# Side-chain changes in a nanobody against a stress responsive alpha-beta barrel domain protein

A tryptophan, set in a loop between a helix and a strand, marks one edge of the site considered here on a bacterial stress responsive alpha-beta barrel domain protein. The rest of the site is largely helical, mixing aliphatic and charged side chains. All structures and shifts in binding described here come from computation, not experiment.

Target sequence: MFVHTVFFWLKHPENQADRDALRAGLESLKGINDITTAYIGVPADTRRPVIDHSYDFSLTFVFGDKDAHDRYQIHPVHLEFVSECSHLWERVQVYDAVS

Starting nanobody: QVQLQESGGGLVQAGGSLRLSCAASGRTSHIHATGWFRQAPGKEREFVAAISLDSSLTNYADSVKGRFTISRDNAKNTVYLQMNSLKPEDTAVYYCAASADDSFNFILLYWGQGTQVTVSS

Predicted complex (target, then binder):
């Protein structure tokens, strides 16, 4: 399996319209067929020194393999998401894992 | 920063061919995908084709499959769109777009200025 995890930091985290736009964009990605499991989230209410709760949204997508992930990366829905939403965030952080 | 420059557009008769080029400059080592979109007057922009620069996988809109071919020349930092068997409905401004991440953890889509393709019947 290939697990693609992304954390997003908004430029204006208190702007509800921006939050709604990013959430809608992230949810639209779930329709891409190569994704076998999908979670869109926000920081949980946990507070220990090791927990980074500074992000605004998280995305975890599971793919069957790296080829499925690479097809996702050039999928038109994904490219349009980046085009429409990248102005909303100031930072992203990606972790890709295999099992 | 990535800058994209399209070239190769023009006027062509139906059934003809054109090759579009998208030359990238700047921080090109962080580009992982390049694609083409098009927009006809009064219509929404639509996806045409994309290529992964990491894996060479390609994707095409159904309307262009079998007629258009996307390819790359890494030495020139250039992606090409070979357009064969052109139809009047292919008439549009064609935009190159590149998906890249930079060293500050930004994921961005960069756009070129567009090149006009006009297919006469």
């Amino acid at each position: 399996m290939f697990v693609h995890t992304v954390f997003f930091w908004l430029k204006h985290p208190e702007n509800q319209a921006d939050r709604d736009a990013l959430r809608a964009g992230l949810e639209s990605l779930k329709g891409i067929n190569d994704i076998t499991t999908a979670y869109i989230g926000v920081p949980a209410d946990t507070r220990r020194p090791v927990i980074d709760h500074s992000y605004d949204f998280s995305l975890t997508f599971v793919f069957g393999d790296k080829d499925a992930h690479d097809r996702y990366q050039i999928h038109p829905v994904h490219l349009e998401f980046v085009s429409e939403c990248s102005h909303l965030w100031e930072r992203v952080q990606v972790y890709d894992a295999v099992s | 920063q990535v800058q994209l420059q399209e070239s190769g557009g023009g006027l062509v008769q139906a059934g003809g061919s054109l090759r579009l080029s998208c030359a990238a400059s700047g921080r090109t080592s962080h580009i992982h995908a390049t694609g083409w979109f098009r927009q006809a007057p009064g219509k929404e922009r639509e996806f045409v084709a994309a290529i992964s620069l990491d894996s060479s996988l390609t994707n095409y809109a159904d309307s262009v499959k079998g007629r258009f071919t996307i390819s790359r020349d890494n030495a020139k930092n250039t992606v090409y769109l070979q357009m064969n068997s052109l139809k009047p409905e292919d008439t549009a401004v064609y935009y190159c777009a590149a998906s890249a991440d930079d060293s500050f953890n930004f994921i961005l889509l960069y756009w070129g200025q567009g090149t006009q393709v006009t297919v006469s019947s």

Each step mutates the baseline, the best design up to that point. Target residues are labelled as such, and all others belong to the nanobody.

## Step 1: I51V/S55Y/N59L/L109N

I51V/S55Y/N59L/L109N underperforms the starting design by a wide margin in silico. Originally, CDR2 residues S55 and N59 rest on target D70 and I74, respectively, I51 grazes target I74, and L109 in CDR3 covers target L79, V82 and S83. The mutant cannot be placed reliably, so its contacts are unknown. A polar asparagine may suit the mostly hydrophobic patch under position 109 poorly.

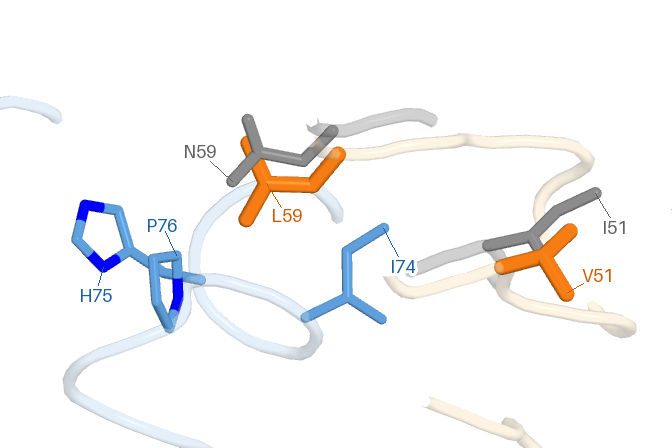
N59L and I51V near target I74, H75 and P76, with old side chains gray, new ones orange and target residues blue. These views use one predicted model apiece and draw its polar contacts as dashes; the text counts only contacts that most of the models share.

## Step 2: L57F/L108Y

With L57F/L108Y, the nanobody underperforms in silico. F57 in CDR2 keeps the leucine's contacts with target D70 and R71 and adds target D67, while S55 loses target D70. Position 108 in CDR3 still only brushes target V82 and S86. These small shifts do not clearly explain the decline.

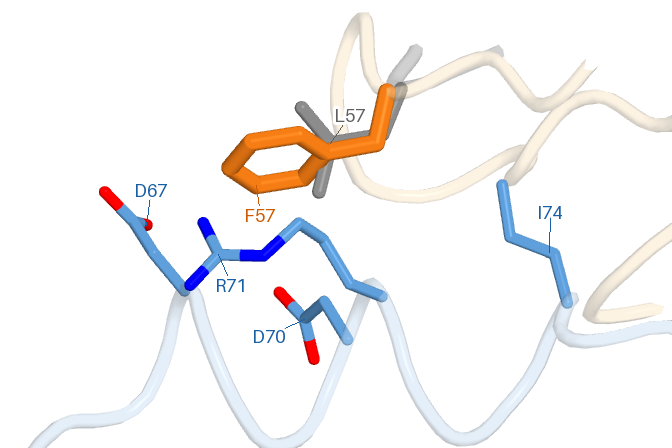
L57F beside target D67, D70, R71 and I74.

## Step 3: I51G/N105R/I107W/L109I

The baseline outperforms I51G/N105R/I107W/L109I in silico. In CDR3, I107 lies against target V82 and V92, whereas W107 leaves the latter and reaches target H78, F81 and W89. I109 loses target L79, and R105 retains the main-chain hydrogen bond to target V92. G51 stays marginal to the interface but may loosen CDR2, where S55 parts from target D70.

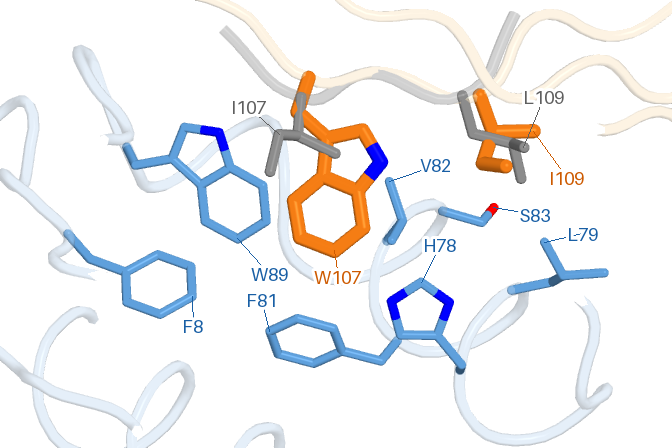
I107W and L109I among target H78, L79, F81, V82, S83 and W89.

## Step 4: S52Y/L57K/N105Y/L108S

S52Y/L57K/N105Y/L108S underperforms in silico, leaving the starting design as the baseline. Y52 spreads over target D70, Q73 and I74, Y105 adds target R91, and S108 remains peripheral. However, K57 lacks the leucine's contact with target R71, and I107 loses target V82. The new aromatic contacts may not repay the lost aliphatic packing.

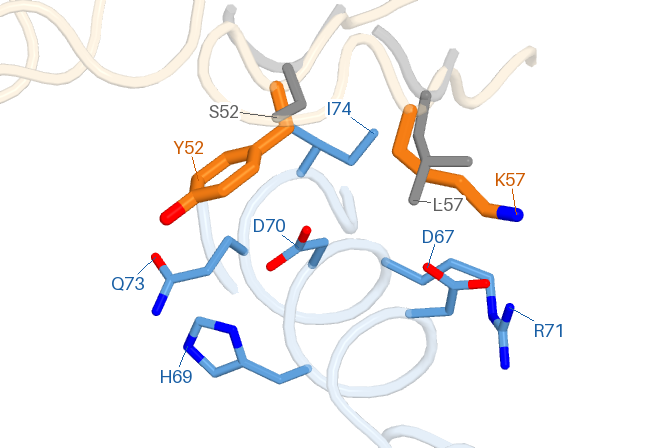
L57K and S52Y near target D70, R71, Q73 and I74.

## Step 5: S56R/S99L

S56R/S99L outperforms the starting design in silico and becomes the baseline. In CDR2, S56 has no stable partner, while R56 forms a salt bridge with target D67 despite the nearby positive charge of target K66. In CDR3, S99 hardly reaches target L79, whereas L99 sits against target L79 and V82. Both charge pairing and burial of hydrophobic surface plausibly help, but their shares cannot be separated.

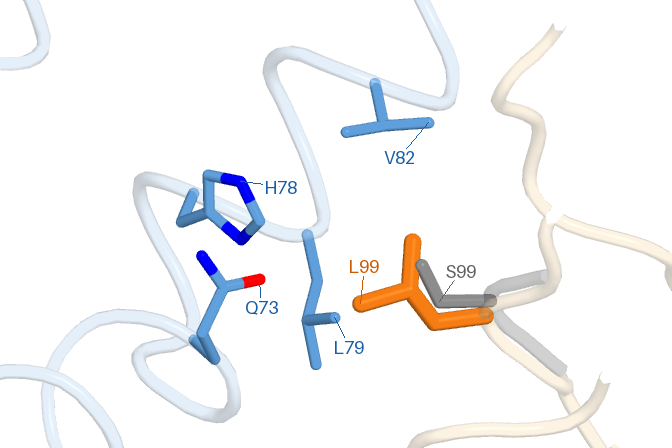
S99L beside target Q73, H78, L79 and V82.

## Step 6: R56W/L57F

R56W/L57F roughly matches the baseline in silico and is not kept. W56 gives up the salt bridge and finds no lasting contact, while F57 adds packing against target D67. Either the bridge is dispensable here or the phenyl ring compensates for it.

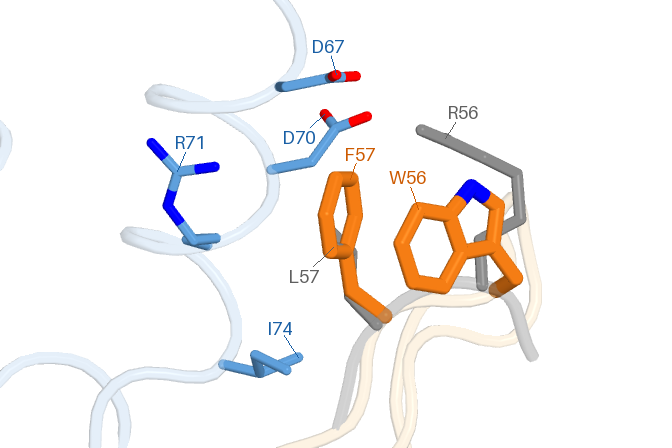
L57F and R56W with target D67, D70, R71 and I74.

## Step 7: T58W/F106A

Performance in silico is essentially unchanged by T58W/F106A, and the baseline stands. Position 58 in CDR2 only skims target I74 with either side chain. A106 in CDR3 loses the ring's packing against target W89, and framework W111 loses its hydrogen bond to target S83, suggesting that neither contact is essential.

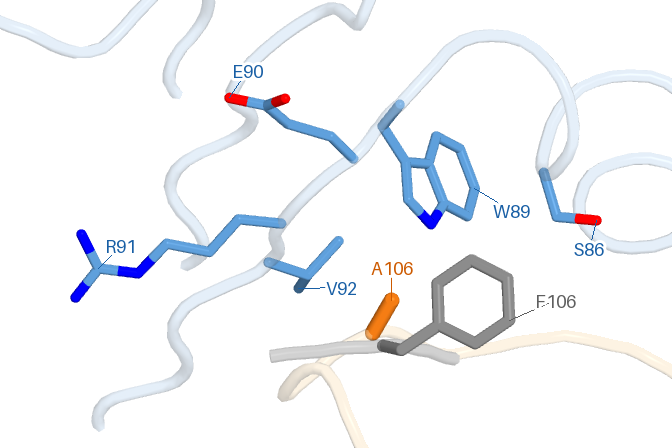
F106A near target W89, E90, R91 and V92.

## Step 8: T58V/N59T/F104N/L109W

The T58V/N59T/F104N/L109W variant underperforms in silico. T59 adds target P76, while V58 and N104 stay at the margin. W109 gains target V82 and a hydrogen bond to the backbone of target L79, but F37 and L99 both lose that target leucine. The bulky indole may make its contacts at its neighbours' expense.

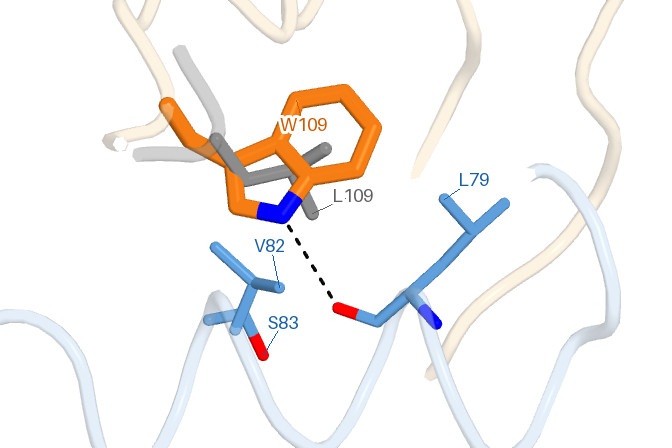
L109W against target L79, V82 and S83.

## Step 9: S52G/L109I

In silico, S52G/L109I underperforms the baseline. I109 keeps target L79 and S83 and adds target V82. G52, like the serine, scarcely meets target I74, but the bridge from R56 to target D67 disappears. Glycine may make CDR2 too flexible, or the β-branched isoleucine may fit less well than its contacts imply.

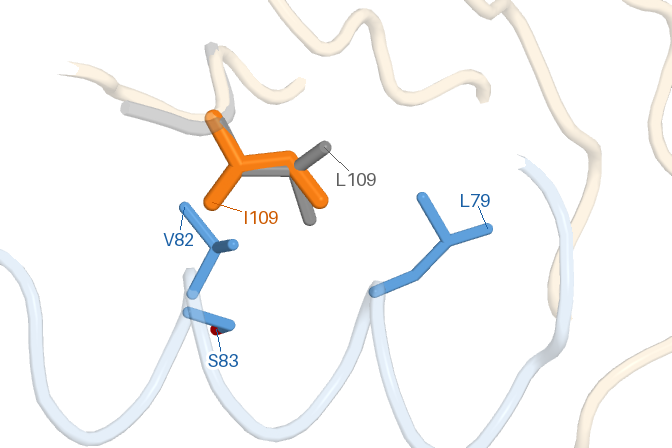
L109I against target L79, V82 and S83.

## Step 10: L57I/F106D

L57I/F106D outperforms the baseline in silico, and both mutations are carried forward. I57 holds target D70 and R71 and extends to target D67 and I74. D106 replaces packing against target W89 with a hydrogen bond, as I107 loses a backbone hydrogen bond to that residue. A closer fit along the helix and the new polar contact may together outweigh the approach of D54 to the like-charged target D70.

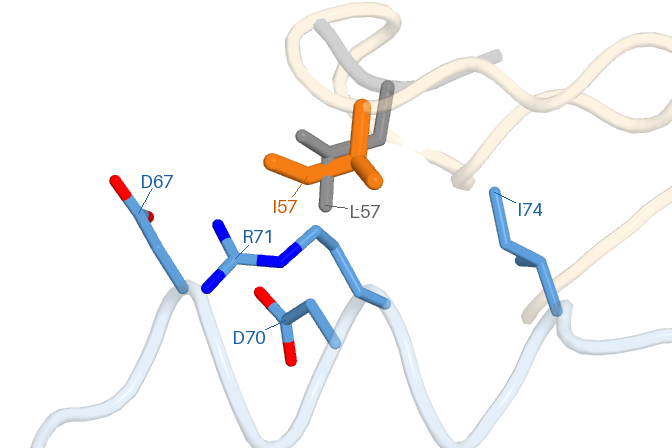
L57I beside target D67, D70, R71 and I74.

## Step 11: A33V/T34N/I107P/L108R

Adding A33V/T34N/I107P/L108R yields a design that outperforms in silico and becomes the baseline. In CDR1, A33 only grazes target I74, whereas V33 nestles against target Q73, I74 and L79; position 34 has no stable contact before or after. P107 trades target V82 for target W89, keeps target V92, and may stiffen CDR3. R108 turns a glancing contact with target S86 into packing and a hydrogen bond, although it lies near the positive target K11. No single mutation can be credited.

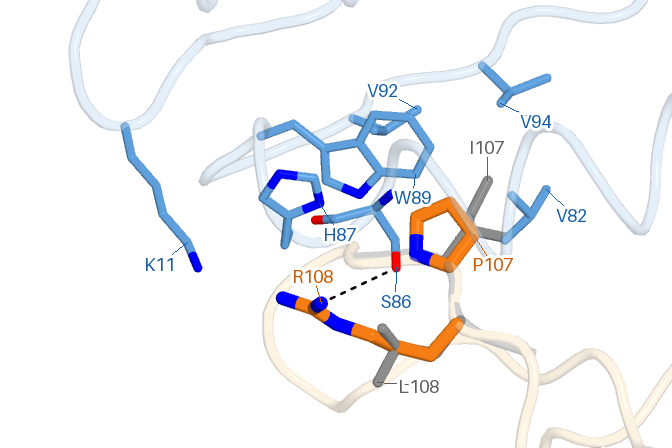
I107P and L108R among target K11, V82, S86, W89 and V92.

## Step 12: F104G/R108K

F104G/R108K is on a par with the baseline in silico and is not retained. Neither residue at 104 engages the target steadily. K108 loses the hydrogen bond to target S86 but also avoids target K11, so a lost attraction and a relieved repulsion may cancel.

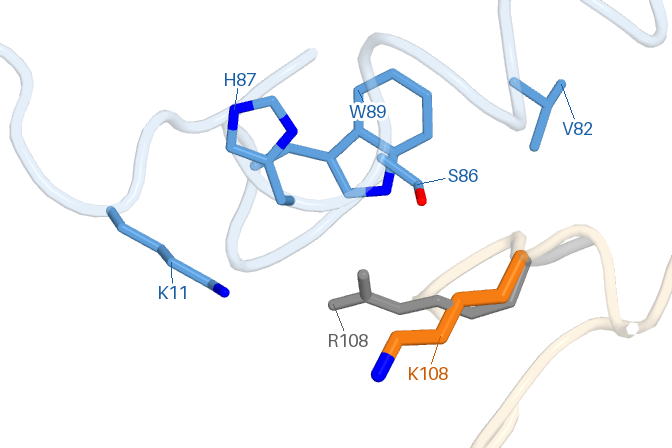
R108K with target K11, V82 and S86.

## Step 13: D106L/R108K

D106L/R108K makes no appreciable difference in silico, so the baseline stays. L106 exchanges the hydrogen bond to target W89 for packing along target W89, E90 and R91. K108 again makes little contact, and N105 loses its main-chain bond to target V92. This edge of the site appears to accept either polar or nonpolar contacts.

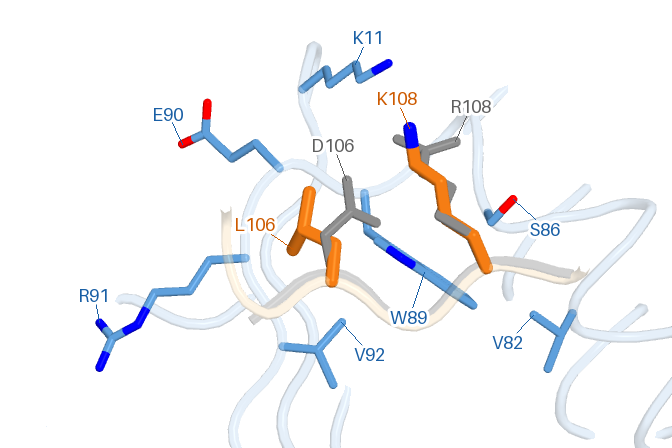
D106L and R108K near target S86, W89, E90 and R91.

## Step 14: R56N/L109F

The R56N/L109F pair underperforms in silico. The short, neutral N56 cannot keep the salt bridge to target D67. F109 adds target V82, but V33 loses target Q73 and L79, and A50 loses target I74. As in step 8, an aromatic residue at 109 coincides with lost packing elsewhere, perhaps because it shifts how the nanobody sits.

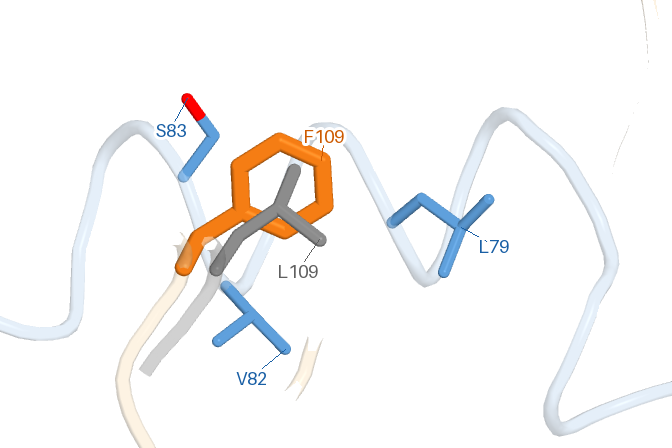
L109F against target L79, V82 and S83.

## Step 15: A50N/N105I

A50N/N105I underperforms severely in silico. I105 preserves the asparagine's contacts with target R91 and V92. N50 in CDR2 still touches target I74, now bonds to its backbone, and reaches target L79. Meanwhile V33, F37 and I57 lose target Q73, L79 and D67, respectively. An amide may crowd this hydrophobic region, though the contacts do not fully explain so large a drop.

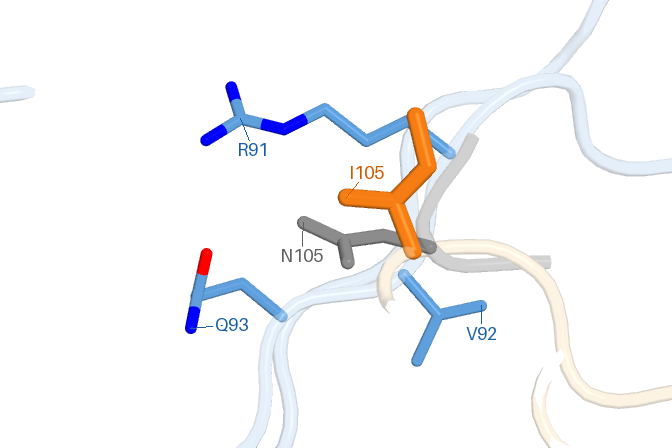
N105I beside target R91, V92 and Q93.

## Step 16: R56K/L99I/F104Y/R108F

Relative to the baseline, R56K/L99I/F104Y/R108F underperforms in silico. K56 keeps the charge but not the bridge to target D67, and F108 touches target S86 without a hydrogen bond. I99 retains target L79 and V82, and Y104 remains unengaged. V33 loses target L79, and the hydrogen bonds around target W89 and V92 rearrange, so several small losses may be accumulating.

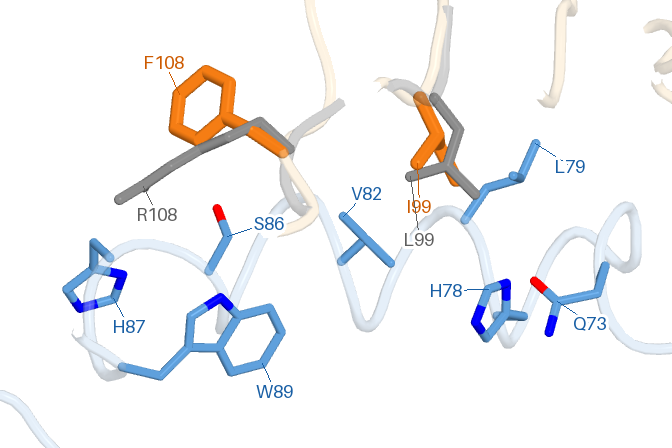
L99I and R108F with target L79, V82, S86 and W89.

## The resulting design

The best design is that of step 11, carrying A33V/T34N/S56R/L57I/S99L/F106D/I107P/L108R. It far outperforms the starting nanobody in silico, and its interface is predicted with confidence.

Final sequence: QVQLQESGGGLVQAGGSLRLSCAASGRTSHIHVNGWFRQAPGKEREFVAAISLDSRITNYADSVKGRFTISRDNAKNTVYLQMNSLKPEDTAVYYCAALADDSFNDPRLYWGQGTQVTVSS

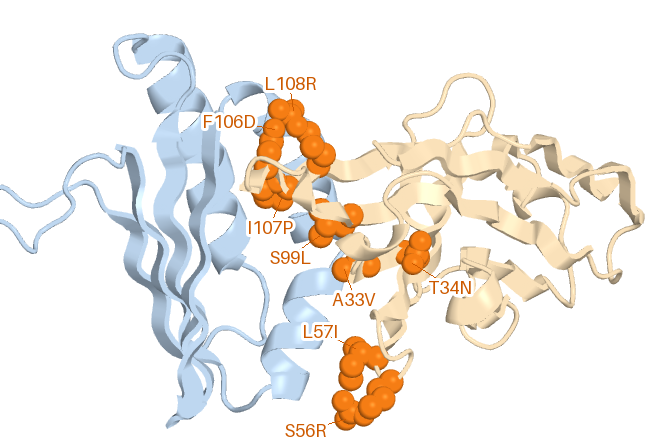
The whole complex, with the target pale blue, the nanobody pale orange and side chains that differ from the start as orange spheres.

## What the predictions favor

The predictions favor compact hydrophobic side chains over target I74, L79 and V82, supplied by V33, A50, I57, L99 and L109. Framework F37 and F47 complete this surface against target L79 and P76. On one flank, arginine at 56 pairs with target D67, which no other residue tried there achieves, although step 6 tolerates its loss. On the other, CDR3 meets target V92 through the backbone of N105, target W89 through D106 and P107, and target S86 through R108. Position 106 appears permissive, and 108 also accepts lysine.

Because mutations always come in groups, the cautions are inferences. Every design that replaces L109, whether with a polar, β-branched or aromatic residue, underperforms in silico. So do those that alter A50, I51, S52, N59 or N105, or place tryptophan at 107. Overall, the predictions favor modest aliphatic enlargement around target L79 and disfavor added bulk that displaces neighbouring contacts.